# Mutating a helical minibinder against an Up-regulated in Daf-2 domain protein

The target is an Up-regulated in Daf-2 domain-containing protein from Pseudoalteromonas, possibly just one domain of it. The site is a set of strands rich in aromatic side chains, bordered by loops that carry several positive charges. The 90-residue binder meets it mainly with helices 3 and 4.

Target sequence: MSKGNLNVSITNLTGETIYDVSFLHNYKNDAYNEGRTATIEKGETIGVGEVTFWTESENDAANFWWVQFEHFETYYASQLGKFNCELTIDDKTSDGAVRIIVTLDEMTVTPPVSDPKSTKIKATKR

Starting binder: SFRRRLKMVLKLAREFVKTFNKLSPALEKEANAVLKELEETGNMRGFVKGAFGLMTAHHEKAGDNFNEEEERLIDKLNELFVHIHALAYA

Structure prediction before any mutation:
Amino acid sequence: MSKGNLNVSITNLTGETIYDVSFLHNYKNDAYNEGRTATIEKGETIGVGEVTFWTESENDAANFWWVQFEHFETYYASQLGKFNCELTIDDKTSDGAVRIIVTLDEMTVTPPVSDPKSTKIKATKR
Amino acid sequence: SFRRRLKMVLKLAREFVKTFNKLSPALEKEANAVLKELEETGNMRGFVKGAFGLMTAHHEKAGDNFNEEEERLIDKLNELFVHIHALAYA
Repeated sequence: MSKGNLNVSITNLTGETIYDVSFLHNYKNDAYNEGRTATIEKGETIGVGEVTFWTESENDAANFWWVQFEHFETYYASQLGKFNCELTIDDKTSDGAVRIIVTLDEMTVTPPVSDPKSTKIKATKR
Repeated sequence: SFRRRLKMVLKLAREFVKTFNKLSPALEKEANAVLKELEETGNMRGFVKGAFGLMTAHHEKAGDNFNEEEERLIDKLNELFVHIHALAYA
């Protein structure tokens, strides 16, 4: 019933340009969304895509988020499959967007209405 | 080279599924199917989708507790996705 779709942007607060930027989102097995951009300059915000999701039950912790990017030849990523930040019916109806903010050690997902939530980012061996 | 990166992707994908099956045996059939599709078709974006779904299902069952082996699994998957993204943009 309550299917939603929101635009997503990433803001680069790492202090330097980042490259090969990717995000993933899923809502259980019902929706899977990905987006990429080649470059985000320091301090810049770039739209990277949209996410489809459902707002069916408050007991349904089903929105998972992940980001990866390259910074000075090292890849950084959040922990795949571990981080949940929920989207609600108020987010769905808001005309807003989801903002993802990255540093070298933290990703924050900020829905347009719901509370933001953060998770750890760390360097990935390459 | 593309062939070298593909071999690395397959190696890492097999290692991921082997470790995943040990940690999450209830999802073994699903994990094996995700790997089999990658091996038979080369569909790397499909593997990213499948692996992401496996990890979220595992996390839902395991809760917030991590052990060293689960942390290593996540690190391997992040490394694997670097290689997949390099091939997807080639």

Nothing here is measured: the structures are models, and each effect on binding is a computational judgement of the modelled interface.

## Step 1: Y89R

Y89R gets a neutral predicted verdict. The tyrosine, on helix 4, lies against target R36, whereas arginine forms a salt bridge with target D20 and a hydrogen bond to target Y75. Trading packing for polar contacts seems to come out even, and the starting binder remains the best design so far.

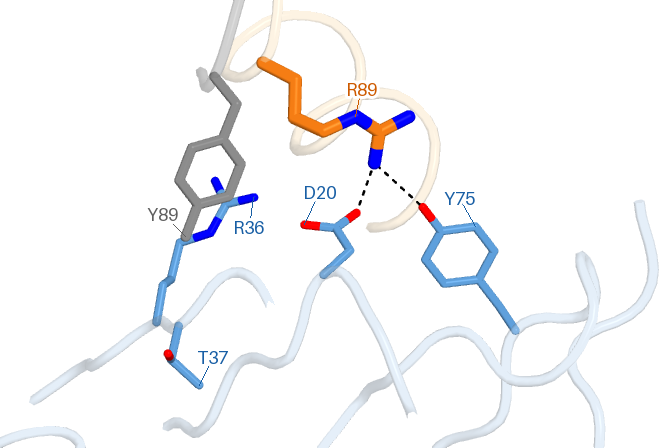
Y89R with target D20, R36 and Y75, showing the old side chain in gray, the new one in orange and the target's residues in blue. Dashes in these pictures mark polar contacts in a single prediction; the text follows the consensus of the predictions, so the two can differ.

## Step 2: E71D

With E71D, the modelled interface is about as good as that of the best design so far. The helix 4 glutamate only grazes target Q79, and the shorter aspartate pairs with target K82. Exposed salt bridges often add little because water solvates both charges well, which may apply here. E71 stays.

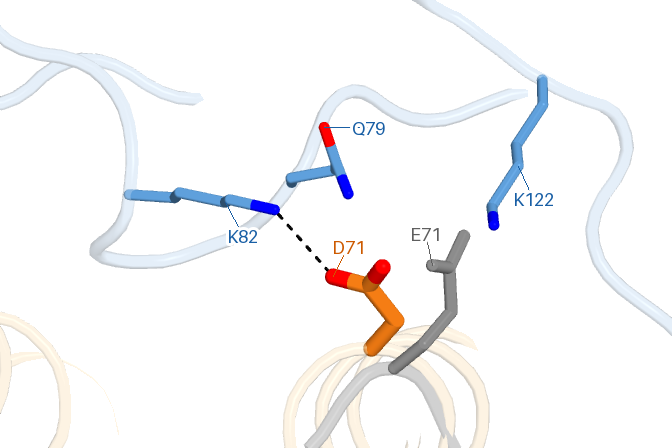
E71D with target Q79, K82 and K122.

## Step 3: Y89W

Put in Y89W and predicted affinity holds steady. Tryptophan rests on target R36 just as tyrosine does. Either ring can lie along an arginine, and the larger one finds no additional partner, so Y89 stays.

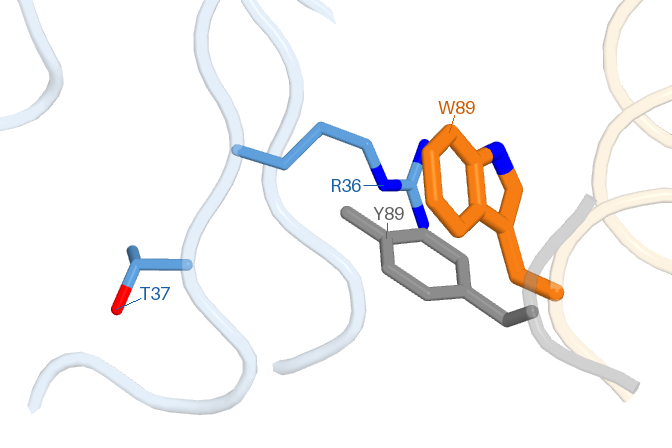
Y89W with target R36 and T37.

## Step 4: F66R/L77M/N78F/A88D

The predicted verdict on F66R/L77M/N78F/A88D is a large loss, and the set is dropped. Beforehand, the binder's loop residue F66 touches target K82, L77 sits against target L80, and A88 has no consistent partner. Binder N78 hydrogen-bonds to target W66, Q68 and S78.

The variant cannot be placed reliably, so its contacts are unknown. Replacing a hydrogen-bonding amide with a bulky ring is one suspect, and bringing arginine near a lysine is another, but neither is tested alone.

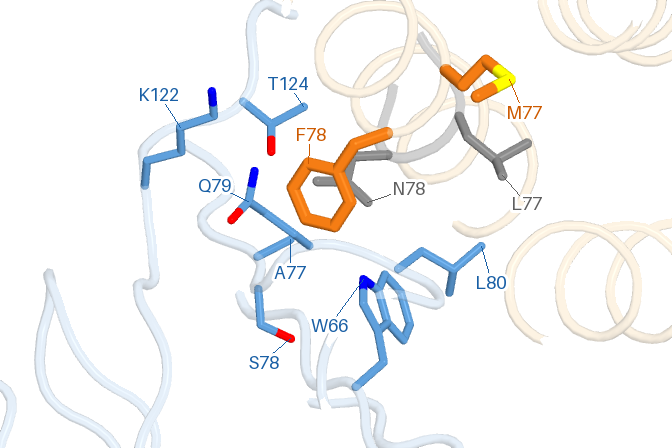
N78F and L77M laid onto the earlier design's pose, with target W66, S78, Q79 and L80.

## Step 5: K49P

K49P likely gives a poorer interface than the best design so far. Lysine and proline both contact target Y32, so no partner is lost. Proline lacks a backbone NH and probably strains helix 3, so K49 is kept.

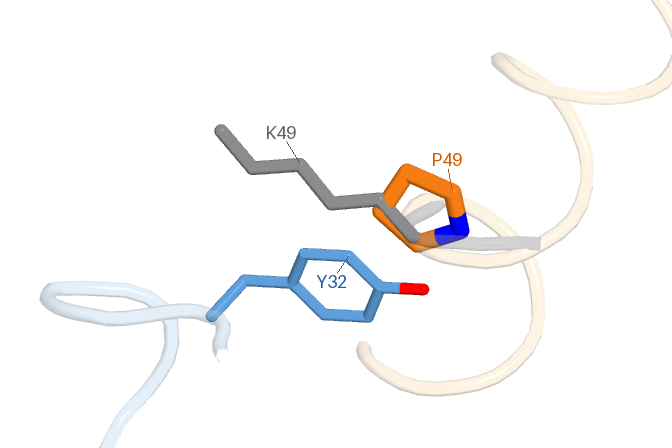
K49P with target Y32.

## Step 6: A88Y

A88Y goes into helix 4, and predicted affinity falls. Alanine has no lasting contact with the target, and tyrosine only brushes target R36. The added bulk finds little to hold, although that alone doesn't explain a loss. A88 stays.

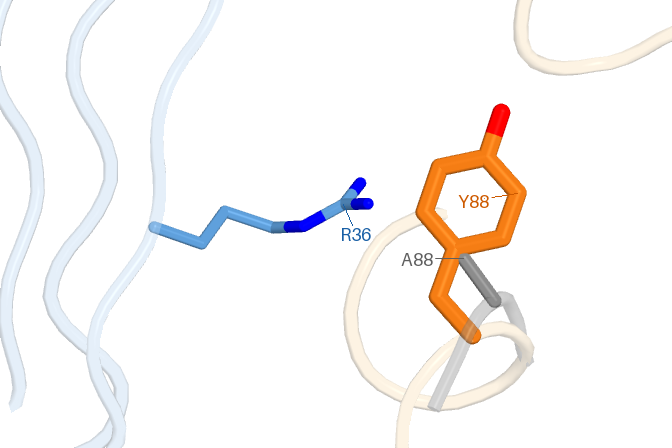
A88Y with target R36.

## Step 7: R5E

R5E comes out neutral in the prediction. The arginine on helix 1 sits near target R126, so reversing its charge could in principle turn repulsion into attraction. The glutamate never settles on a partner, however, and is not carried forward.

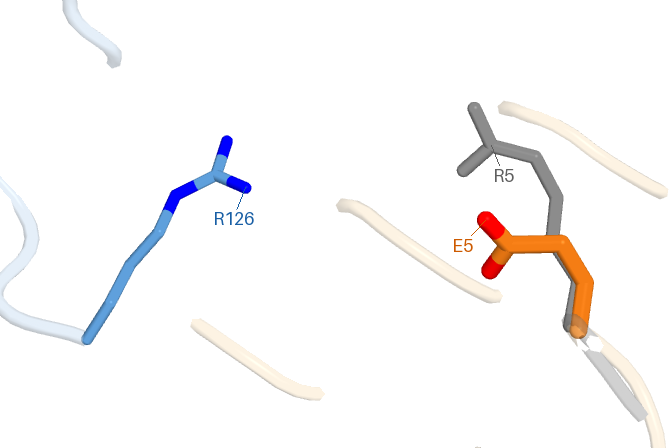
R5E with target R126.

## Step 8: I74A

The I74A interface is expected to roughly match the best design so far. Isoleucine on helix 4 leans on target Q79, while alanine just reaches target L80. That hydrophobic contact with a polar side chain appears dispensable, but trimming it gains nothing, so I74 remains.

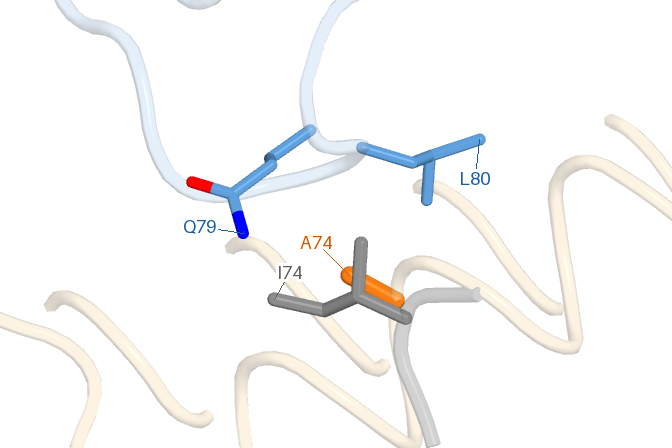
I74A with target Q79 and L80.

## Step 9: F81R

With F81R, predicted affinity drops. The helix 4 phenylalanine nestles against target W66 and L80, and arginine keeps only L80. Other contacts shuffle too, with binder F52 picking up target W66 and losing target Y32. A charged group is probably a poor substitute for a ring on this hydrophobic patch, and F81 stays.

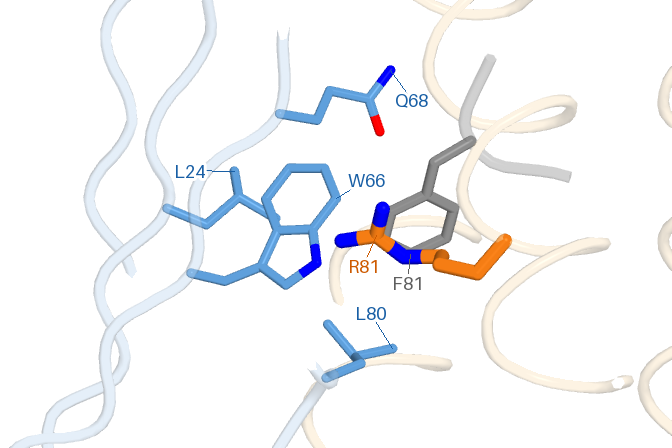
F81R with target L24, W66, Q68 and L80.

## Step 10: R45V/E71D/D75R/L77F

For R45V/E71D/D75R/L77F, the computed verdict is neutral. None of the four new side chains holds a steady target contact, so binder D75's salt bridge to target K122 and binder L77's packing on target L80 both disappear. Meanwhile, binder F16 reaches target L80 and binder F52 reaches target W66. Gains and losses may be cancelling, and the set is not kept.

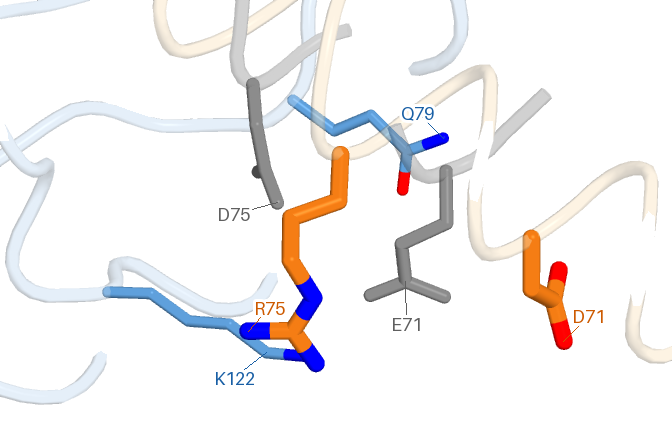
E71D and D75R with target Q79 and K122.

## Step 11: F52Y/E71Q/V82Y/H85N

F52Y/E71Q/V82Y/H85N is predicted to bind less well than the best design so far. On helix 3, Y52 keeps most of the phenylalanine's broad contact and adds hydrogen bonds to the backbone of target F64 and W65. On helix 4, Y82 spreads from target Y75 to neighbours including Q68 and T124, N85 adds a hydrogen bond to target S22, and Q71 has no regular partner.

Binder V48, F66 and I74 lose their packing, however. The added contacts may come at the cost of overall fit or of burying polar groups. No single mutation can be blamed, and all are dropped.

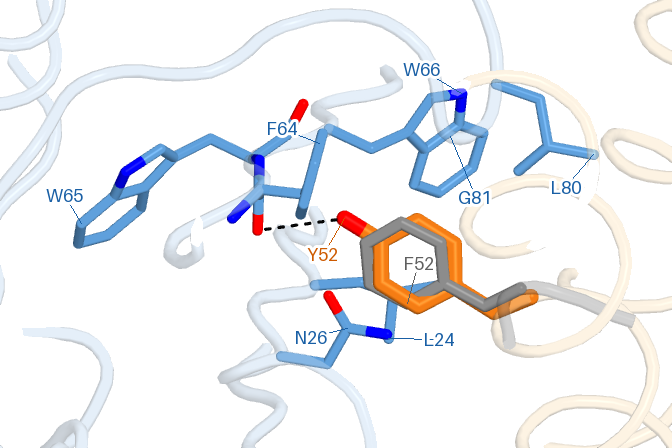
F52Y with target L24, N26, F64, W65, W66 and L80.

## Step 12: F52I/N78S/F81V/H85Y

Under F52I/N78S/F81V/H85Y, predicted affinity declines. Binder I52 touches target L24, F64 and W66 but gives up others, including N26, Y32 and L80. Binder S78 swaps the asparagine's hydrogen bonds for one to the target L80 backbone. Binder V81 retains the phenylalanine's partners, and Y85 gains hydrogen bonds to target S22 and R36. Shrinking two central hydrophobic residues together plausibly loosens the packing, and the set is discarded.

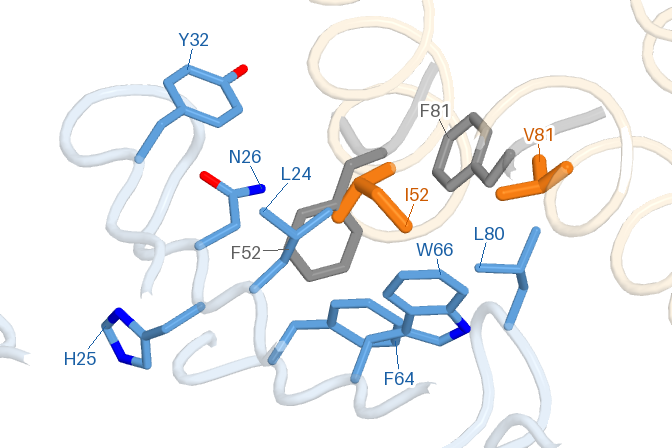
F52I and F81V with target L24, N26, Y32, F64, W66 and L80.

## Step 13: R5L

The prediction for R5L is a loss. Like glutamate earlier, leucine removes the positive charge near target R126 and makes no stable contact. Since R5E is neutral, the contacts don't account for this result. R5 stays.

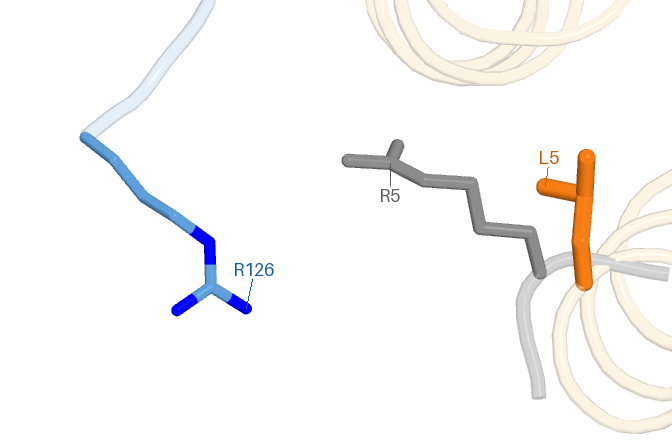
R5L with target R126.

## Step 14: R45L

R45L gives a modelled interface far better than that of the best design so far. The helix 3 arginine only skims target Y32 and E34, and leucine has no steady target contact at all.

The differences lie elsewhere. Binder F52 gains target W65 and W66, binder N78 moves its hydrogen bond from target W66 to the L80 backbone, and binder V48 and F66 lose their contacts. Leucine may help the binder seat differently, though the contacts don't show how. Simply removing arginine may not suffice, since the set containing R45V is neutral. R45L is carried forward.

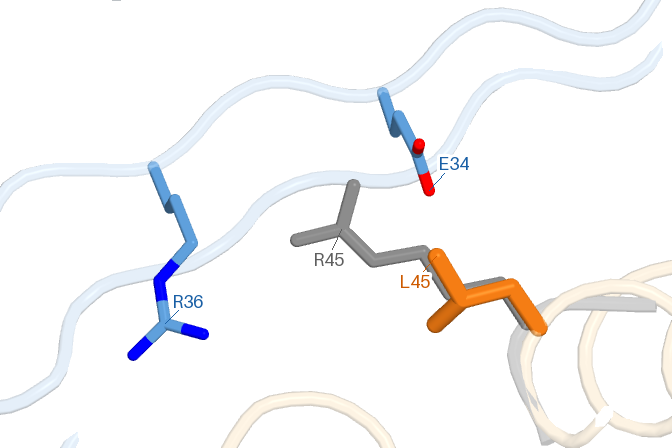
R45L with target E34 and R36.

## Step 15: G53A

Add G53A to the R45L design and predicted affinity is essentially unchanged. Both residues make only glancing contact from helix 3 with target N26 and N29, and binder F52 loses target W65. The methyl group seems tolerated without being useful, so G53 stays.

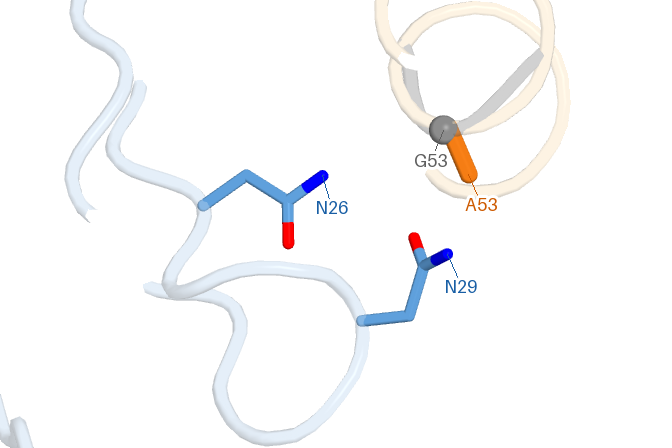
G53A with target N26 and N29.

## Step 16: F52M/T56I/H59Y/N78D

The computed verdict on F52M/T56I/H59Y/N78D is a gain. Binder M52 has fewer partners than phenylalanine but holds target L24, N26, F64 and L80. Binder I56 gives up threonine's hydrogen bond to the target G81 backbone and packs against target N26, F64 and G81. Binder Y59 still covers target G81 and K82, and D78 keeps the asparagine's contacts with target Q79 and L80.

Flexible methionine and a more hydrophobic neighbour may fit this patch better, and aspartate may suit the lysines around the site. Credit belongs to the set, which is carried forward whole.

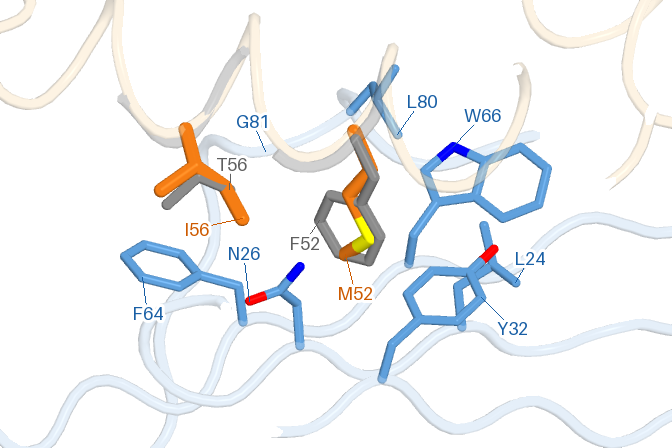
F52M and T56I with target L24, N26, F64, L80 and G81.

## Step 17: M55L/I56H/I74V/D78E

M55L/I56H/I74V/D78E is expected to bind far less well than the best design so far. Binder L55 still meets target L80, but H56 loses target N26 and V74 loses a faint touch on target Q79. The longer E78 keeps the backbone hydrogen bond while shifting its packing from target Q79 to L80. Binder E79 and A86 also come away from target T124 and Y75.

A polar ring beside target F64, or crowding around target L80, could be responsible, though these modest changes don't clearly explain so large a drop. The set is dropped.

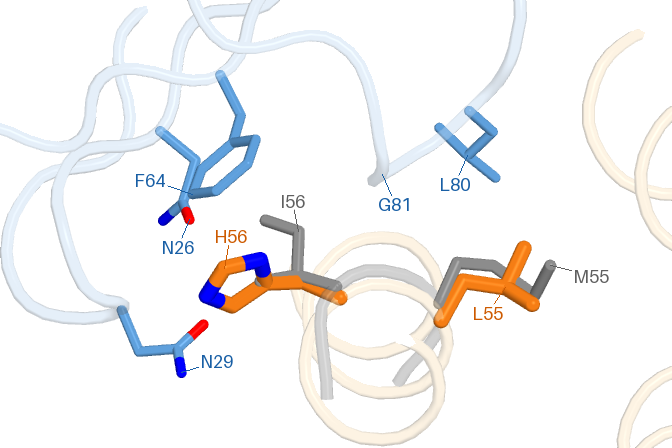
I56H and M55L with target N26, F64, L80 and G81.

## The final design

The best design overall is R45L/F52M/T56I/H59Y/N78D. It has a confidently modelled interface and is predicted to bind far better than the start.

Final binder: SFRRRLKMVLKLAREFVKTFNKLSPALEKEANAVLKELEETGNMLGFVKGAMGLMIAHYEKAGDNFNEEEERLIDKLDELFVHIHALAYA

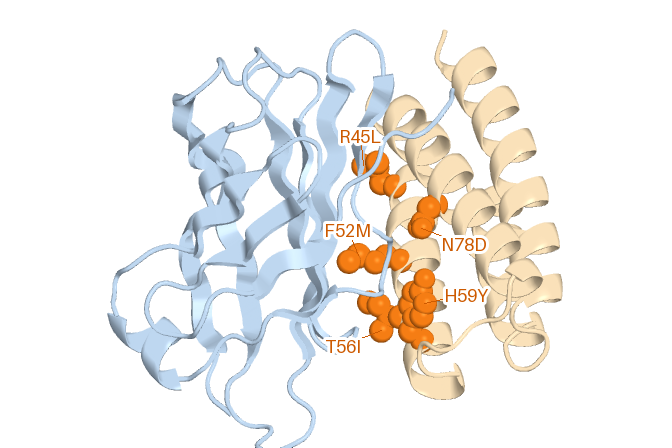
The final complex, with the target in pale blue, the binder in pale orange and the side chains that differ from the start as orange spheres.

## What this target wants

The predictions favor hydrophobic cover over target L24, F64, W66 and L80, supplied by binder M52, M55, I56 and F81. Alongside these, binder Y59 covers target G81 and K82, and a short polar side chain at 78 hydrogen-bonds to the target L80 backbone. Support for M52, I56, Y59 and D78 applies to them as a group. Leucine at binder 45 is the clearest single predicted gain, despite having no steady target contact.

Along helix 4, the favored model sets binder V82 and A86 against target Y75, and binder H85 against target W66 and Q68. Binder D75 pairs with target K122, though that bridge may be dispensable. Binder position 89 accepts tyrosine, tryptophan or arginine.

The predictions argue against proline at binder 49, arginine at 81, tyrosine at 88 and leucine at 5, and suggest caution with larger side chains at 78. Neither new salt bridges at the edge nor extra contacts reliably improve predicted binding.